Engineer: The target is a core-binding (CB) domain-containing protein from Aphanomyces.

Target sequence, possibly a single domain: MSDLRDFTIETARRNRISASTRQGYTSGINQVVKWAKLVGKNHLVMFNSVDQSTVTLNLQVFLYSDFLDFIVWAVRQKSVQVGTLNSYRSAVKSLYKDQNIDLPEEYDTEMKTIFSGIRKTVAQNLQSGDKDYTGEFVIA

Starting nanobody, numbered sequentially: QVQLQESGGGLVQAGGSLRLSCAVSGIAVSELYPYWYRQAPGKQRELVAIIITNGVPIYADSAKGRFTISRDNTKNTVYLQMDNLKPEDTAVYYCNARLGRDKYWGQGTQVTVSS

In silico complex, binder last:
């Protein structure tokens, strides 16, 4: 029965999504980490427990409000598309699941409303012909 | 102790305006992330507006273009300016604020919009 020792709760939790999907989520988390370092919020970052040469989010201190601050920052970057915002949300939600930390309820109850407003604003600007719009209001 | 007290509700005719105030005591309003929620009879409480870091306002679809959230650090007060009010805006409006993982609620103020 040595093979049963390979099936832990943690292994089952991590295997709930494909390796390709997990790699995409890691890329999204790396953007949140980049933002946190750029704005001087290094307390939101910790060394990865599996690979000490890499970093991830410290979900014990990372707040829903920190994620909203990141989203506003990301929207102000020129190359961020609306679909990318949803990928960031998914990546953060997946990280909560990986670490078995309860997801703040706002990710399911409020963020859909907030993202809908942001998506509509971006879509309206694309209809006006502003191909360079990245989520900020563009005057002329 | 952090306390929030809403005021400025009342009865108004459709097309009218109201300004709600949320007086904050026990902490500077600049250290909080203020929210406005509302709850109509028989409905779930819903987000109306929020100010996040650096003063950026975000609005629910139902509020966008008609409502304005703001804060005045000198008066330690959060505002919700509501214009072009509709009967559908009838609800109890709640101020909420967050500091870290702590959430603070006011007791609510009634807004009633008559047709």
């Amino acid at each position: 029965m040595s093979d049963l020792r390979d099936f832990t709760i943690e292994t089952a939790r991590r295997n709930r999504i494909s390796a390709s999907t997990r790699q995409g989520y890691t890329s999204g988390i790396n953007q949140v980490v980049k933002w946190a370092k750029l704005v001087g919020k290094n307390h939101l970052v910790m060394f990865n427990s599996v690979d000490q040469s890499t970093v991830t989010l410290n979900l014990q201190v990372f707040l829903y409000s920190d994620f909203l601050d990141f989203i506003v920052w990301a929207v102000r970057q020129k190359s961020v598309q609306v679909g990318t915002l949803n990928s960031y949300r998914s990546a953060v939600k997946s990280l909560y699941k990986d670490q078995n930390i309860d997801l703040p309820e706002e990710y399911d109850t409020e963020m859909k409303t907030i993202f809908s407003g942001i998506r509509k604003t971006v879509a309206q600007n694309l209809q006006s012909g502003d191909k360079d719009y990245t989520g900020e209001f563009v005057i002329a | 102790q952090v306390q929030l007290q809403e005021s400025g509700g009342g009865l108004v005719q459709a097309g009218g305006s109201l300004r709600l105030s949320c007086a904050v005591s026990g902490i500077a309003v600049s250290e909080l992330y203020p929210y406005w929620y509302r709850q109509a009879p028989g409905k779930q409480r819903e987000l109306v507006a929020i100010i996040i870091t650096n003063g950026v306002p975000i609005y629910a679809d139902s509020a966008k273009g008609r409502f304005t959230i703001s804060r005045d650090n000198t008066k330690n007060t959060v505002y919700l300016q509501m214009d072009n009010l509709k009967p559908e805006d009838t609800a109890v409006y709640y101020c909420n604020a967050r500091l870290g993982r702590d959430k603070y609620w006011g007791q609510g103020t009634q807004v009633t919009v008559s047709s």

Analyst: All structures and outcomes here are model predictions, so experiments might show something different.

Engineer: How does the first candidate, Y35M/R98P/G100F/R101I, compare with the starting reference?

Analyst: It is predicted to bind far more weakly, with no reliable placement. In CDR3, Arg98 formed salt bridges with target Glu106 and Glu110, while Arg101 hydrogen-bonded to the target backbone at Leu59, Gln60 and Phe62. Neither replacement can do that, though four simultaneous mutations obscure the cause.

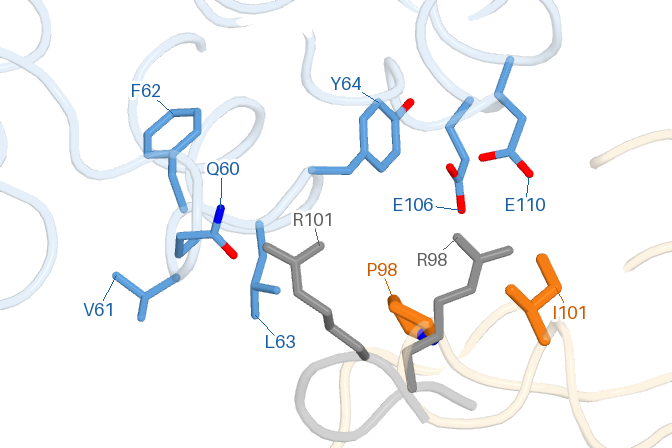
R101I and R98P overlaid on the earlier pose near target Gln60, Phe62, Glu106 and Glu110, with old side chains gray, new ones orange and target residues blue. Throughout, dashed lines are the polar contacts of just the one model drawn; the text follows the consensus of the predictions, so the two can differ.

Engineer: What about V56L/R98Y?

Analyst: Predicted affinity decreases. CDR2's Val56 only grazed target Arg76, and tyrosine removes Arg98's charge. The candidate's position is too uncertain to tell which matters.

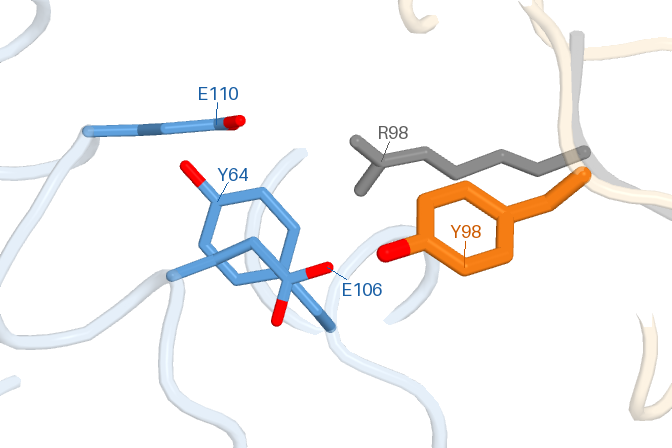
R98Y overlaid on the earlier pose near target Tyr64, Glu106 and Glu110.

Engineer: And R98M/R101E?

Analyst: The predicted effect is strongly negative, again without a dependable structure. Glutamate cannot donate the hydrogen bonds that Arg101 offered the target backbone, which may contribute.

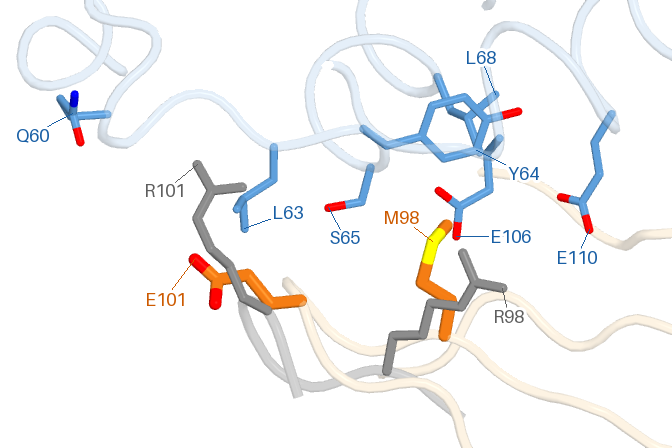
R101E and R98M near target Gln60, Leu63, Glu106 and Glu110.

Engineer: What does I52T/P57T do in CDR2?

Analyst: It is predicted to bind much more tightly and becomes the reference. Thr52 gives up Ile52's packing against target Leu68 and Val72, but Thr57 forms a backbone hydrogen bond with target Phe137. The nanobody shifts, and its Tyr33 settles against target Leu68 and Asp69. Proline lacks a backbone NH, so replacing it plausibly lets CDR2 pair with the target's strand, although neither mutation is isolated.

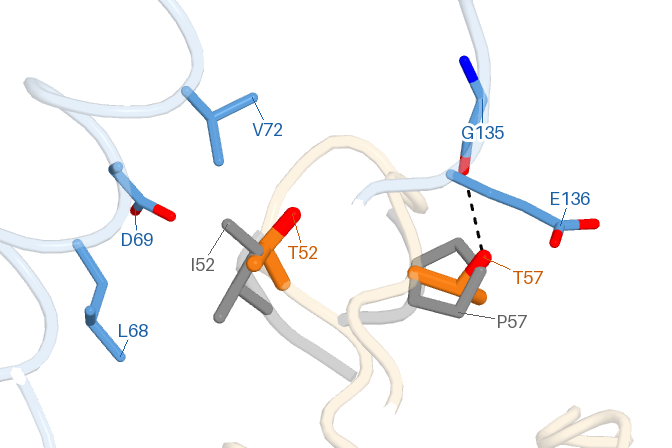
I52T and P57T near target Leu68, Asp69, Val72 and Glu136.

Engineer: From there, how does I58Y/Y59K/G100W/R101Y fare?

Analyst: Predicted affinity decreases sharply, and no trustworthy pose emerges. In the reference, binder Ile58 rests against target Ile139, and binder Tyr59 pairs backbones with target Phe137 and Ile139. This candidate alters both that region and the Arg101 anchor, so either could be responsible.

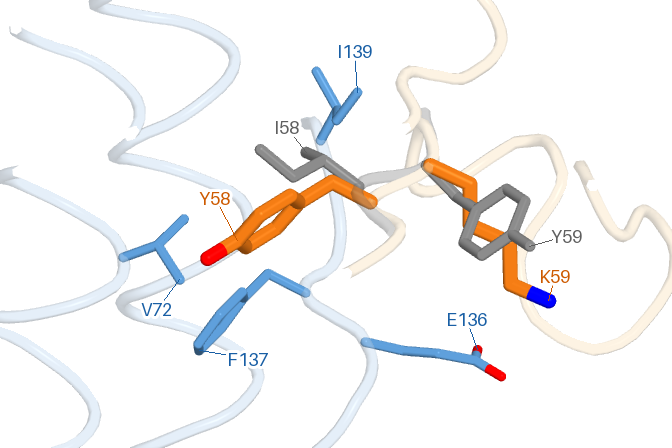
I58Y and Y59K overlaid on the earlier pose near target Glu136, Phe137 and Ile139.

Engineer: What happens with Y33G/I58K/R98G/G100D?

Analyst: It is computed to be highly unfavorable and cannot be placed reliably. Glycine removes the Tyr33 ring that lay against target Ser65, Leu68 and Asp69, while lysine brings a charge toward hydrophobic target Ile139. Both look costly, but the CDR3 mutations could also contribute.

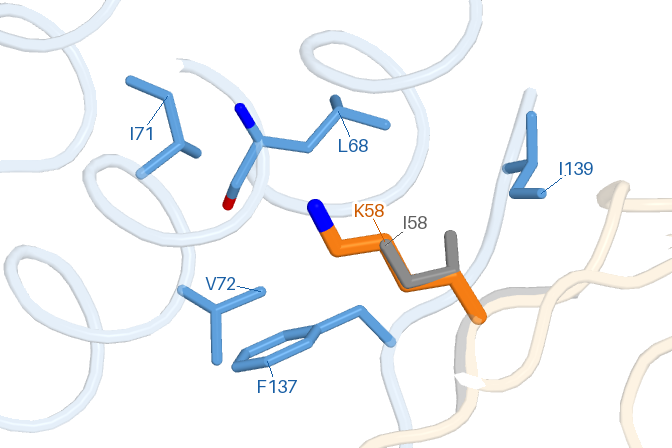
I58K overlaid on the earlier pose near target Leu68, Val72, Phe137 and Ile139.

Engineer: And R98K/R101K?

Analyst: This candidate is predicted to bind more weakly. Lys98 keeps the salt bridge to target Glu106 and adds one to Glu110. Lys101 still touches target Leu63 but loses the backbone hydrogen bonds, and framework Leu47 leaves target Ile114. I infer that position 101 depends on arginine's broad array of donors as well as any role for its charge.

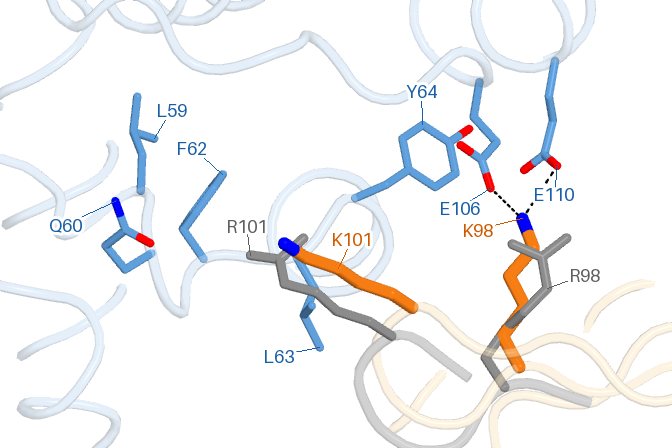
R101K and R98K near target Leu59, Gln60, Phe62, Glu106 and Glu110.

Engineer: How about Y33W/T57N?

Analyst: The predicted effect is negative and large. In CDR1, Trp33 retains contact with target Ser65 and Leu68 but loses tyrosine's hydrogen bond to Asp69. Asn57 no longer pairs with target Phe137. Asparagine generally suits strands less well than threonine, so both mutations may hurt.

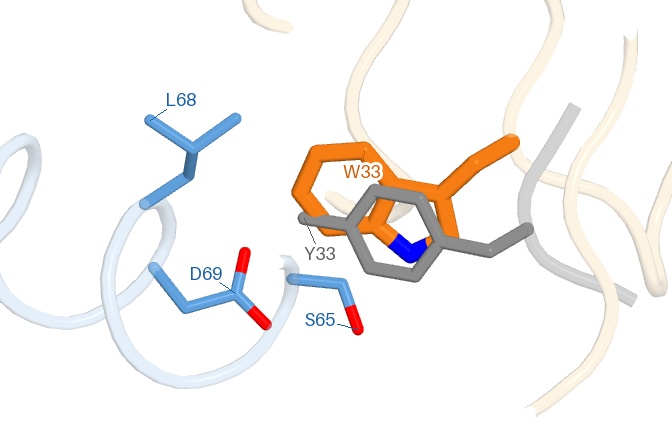
Y33W near target Ser65, Leu68 and Asp69.

Engineer: What comes of I50L/T52V?

Analyst: Predicted affinity decreases. Leu50, like Ile50, only brushes the target. Val52 gains contact with target Leu68, but binder Tyr33 loses its hold on Leu68 and Asp69, a loss that new contacts with target Glu110 and Lys120 apparently cannot offset. Ile52 also occupied Leu68, so a hydrophobic residue here may compete with Tyr33.

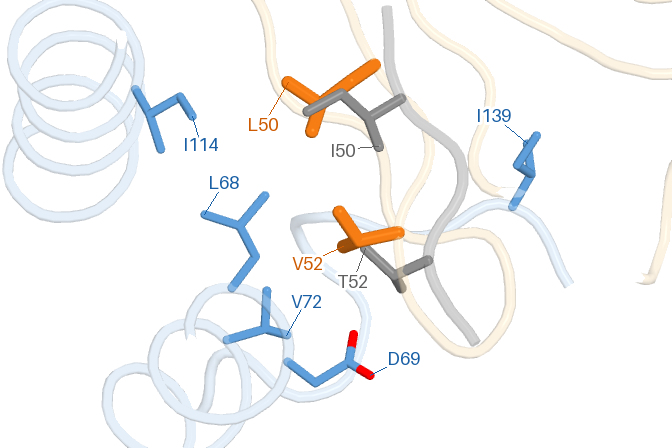
I50L and T52V near target Leu68, Asp69, Val72 and Ile114.

Engineer: And Y33N/Y35M/T53K/V56T?

Analyst: It is predicted to bind much more weakly, with its placement unresolved. Binder Tyr33 and Thr53 both hydrogen-bonded to target Asp69, and replacing them together may dismantle that site. The other mutations cloud the attribution.

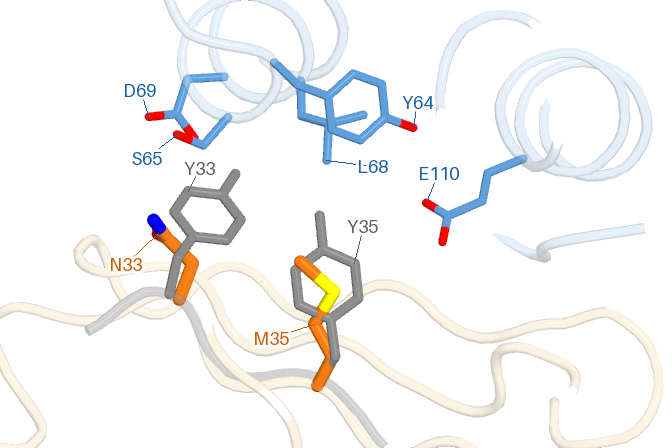
Y33N and Y35M overlaid on the earlier pose near target Tyr64, Leu68, Asp69 and Glu110.

Engineer: What is predicted for T53L/G100A?

Analyst: The pair is computed to be very unfavorable. Thr53 bonded to target Asp69 through both backbone and side chain, whereas Leu53 hardly reaches it. Ala100 skims target Leu63 just as glycine did, making the lost threonine bonds the likelier cause.

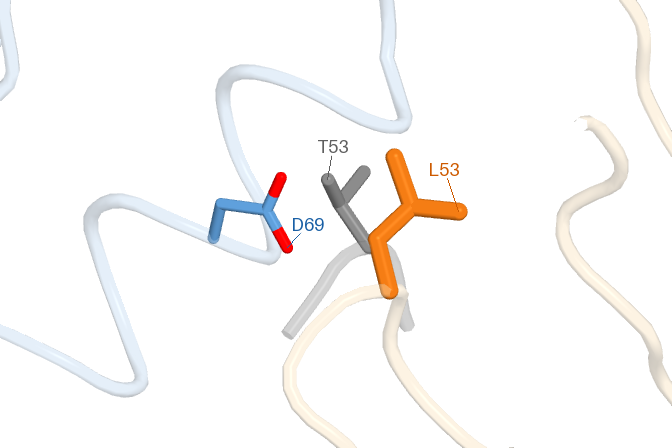
T53L beside target Asp69.

Engineer: How does A28S/N54D/V56A/R98W compare?

Analyst: Predicted affinity increases, making this the reference. Asp54 gains a salt bridge to target Arg76, while Ala56 loosens contact with target Val72, Arg76 and Phe137. Trp98 trades a salt bridge for packing against target Tyr64 and Glu106, and binder Tyr35 now hydrogen-bonds to target Glu110. Ser28 makes no lasting contact. Credit cannot be divided, but position 98 evidently can do without a charge.

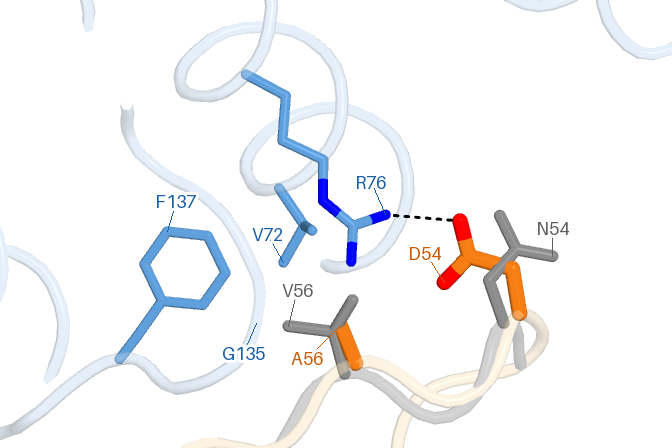
V56A and N54D near target Val72, Arg76, Gly135 and Phe137.

Engineer: What about S28A/T53I/A56V/L99Y on that background?

Analyst: The predicted effect is strongly negative. Val56 restores packing against target Val72 and Phe137, and binder positions 28 and 99 stay out of contact. Ile53 loses the bonds to target Asp69, and binder Lys103 loses its salt bridge to target Glu110. Together with Leu53, this suggests that Asp69 needs a polar partner.

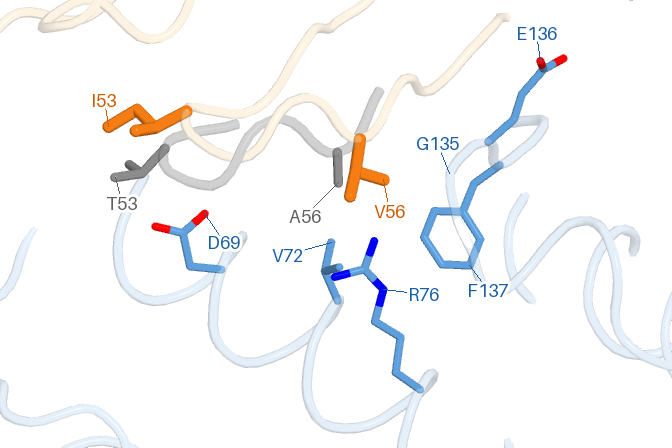
A56V and T53I near target Asp69, Val72 and Phe137.

Engineer: And I58F/Y59V?

Analyst: It is predicted to bind more tightly and takes over as the reference. Ile58 touched target Phe137 and Ile139, and Phe58 also reaches Val72, Ile114 and Ile118, apparently filling the hydrophobic pocket between helices and strand. Val59 preserves the backbone pairing, as suits a strand-favoring residue. Binder Lys64 gains a hydrogen bond to target Gln124.

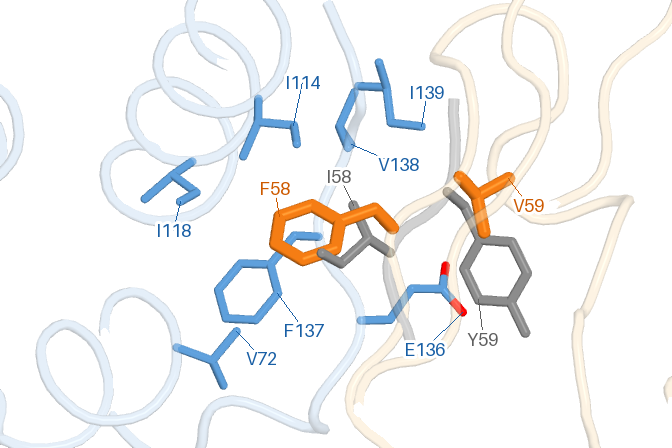
I58F and Y59V near target Val72, Ile114, Ile118, Phe137 and Ile139.

Engineer: What does F58I/W98R do?

Analyst: Predicted affinity decreases, so the reference stands. Ile58 no longer reaches target Val72 or Ile118. Arg98 regains the salt bridge to target Glu106 but gives up packing on Tyr64, and binder Tyr35 releases target Glu110. This supports the two aromatics as a pair without separating them.

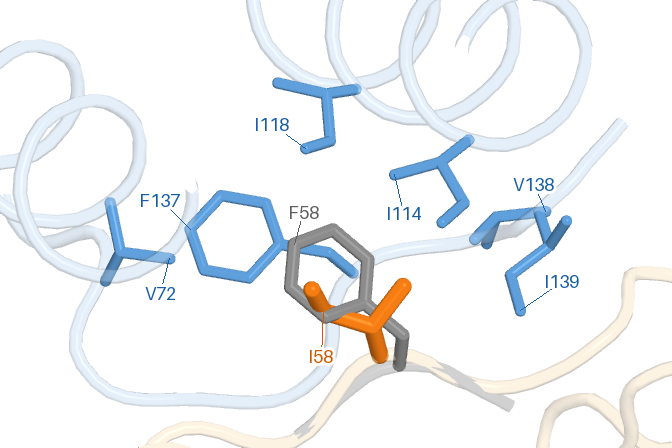
F58I near target Val72, Ile114, Ile118, Phe137 and Ile139.

Engineer: Which design is best overall?

Analyst: The one carrying A28S/I52T/N54D/V56A/P57T/I58F/Y59V/R98W. It has a confidently modelled interface and is predicted to bind far more tightly than the start.

Its sequence is: QVQLQESGGGLVQAGGSLRLSCAVSGISVSELYPYWYRQAPGKQRELVAIITTDGATFVADSAKGRFTISRDNTKNTVYLQMDNLKPEDTAVYYCNAWLGRDKYWGQGTQVTVSS

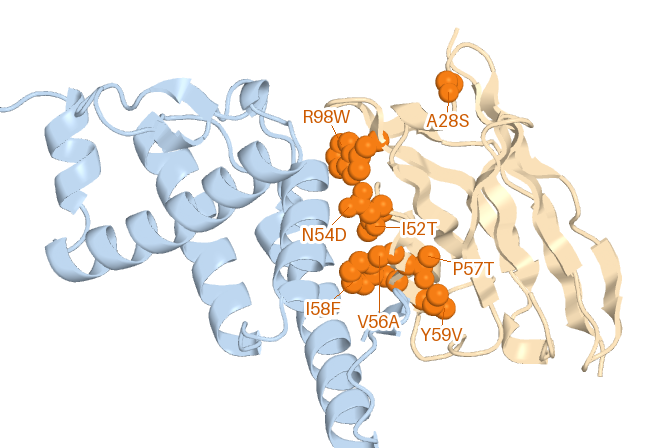
The final complex, with the target pale blue, the binder pale orange and side chains that differ from the start as orange spheres.

Engineer: What does this target want from a binder?

Analyst: The predictions favor strand pairing between binder Thr57, Val59 and Asp61 and the target stretch from Gly135 to Ile139, with binder Phe58 filling the adjacent hydrophobic pocket. Target Asp69 is best served by the hydroxyl-bearing binder residues Tyr33 and Thr53. In CDR3, Arg101 donates hydrogen bonds to the target loop, and Trp98 lies against target Tyr64 and Glu106.

Binder Tyr35, Asp61 and Lys64 add polar links to target Glu110, Lys120 and Gln124, respectively. The salt bridge from binder Asp54 is less certain, since it is not among the final design's main contacts.

Although the mutations always come in groups, the predictions argue against proline or asparagine at binder position 57, hydrophobic side chains at 52 or 53, and replacing Tyr33 or Arg101, even with something similar.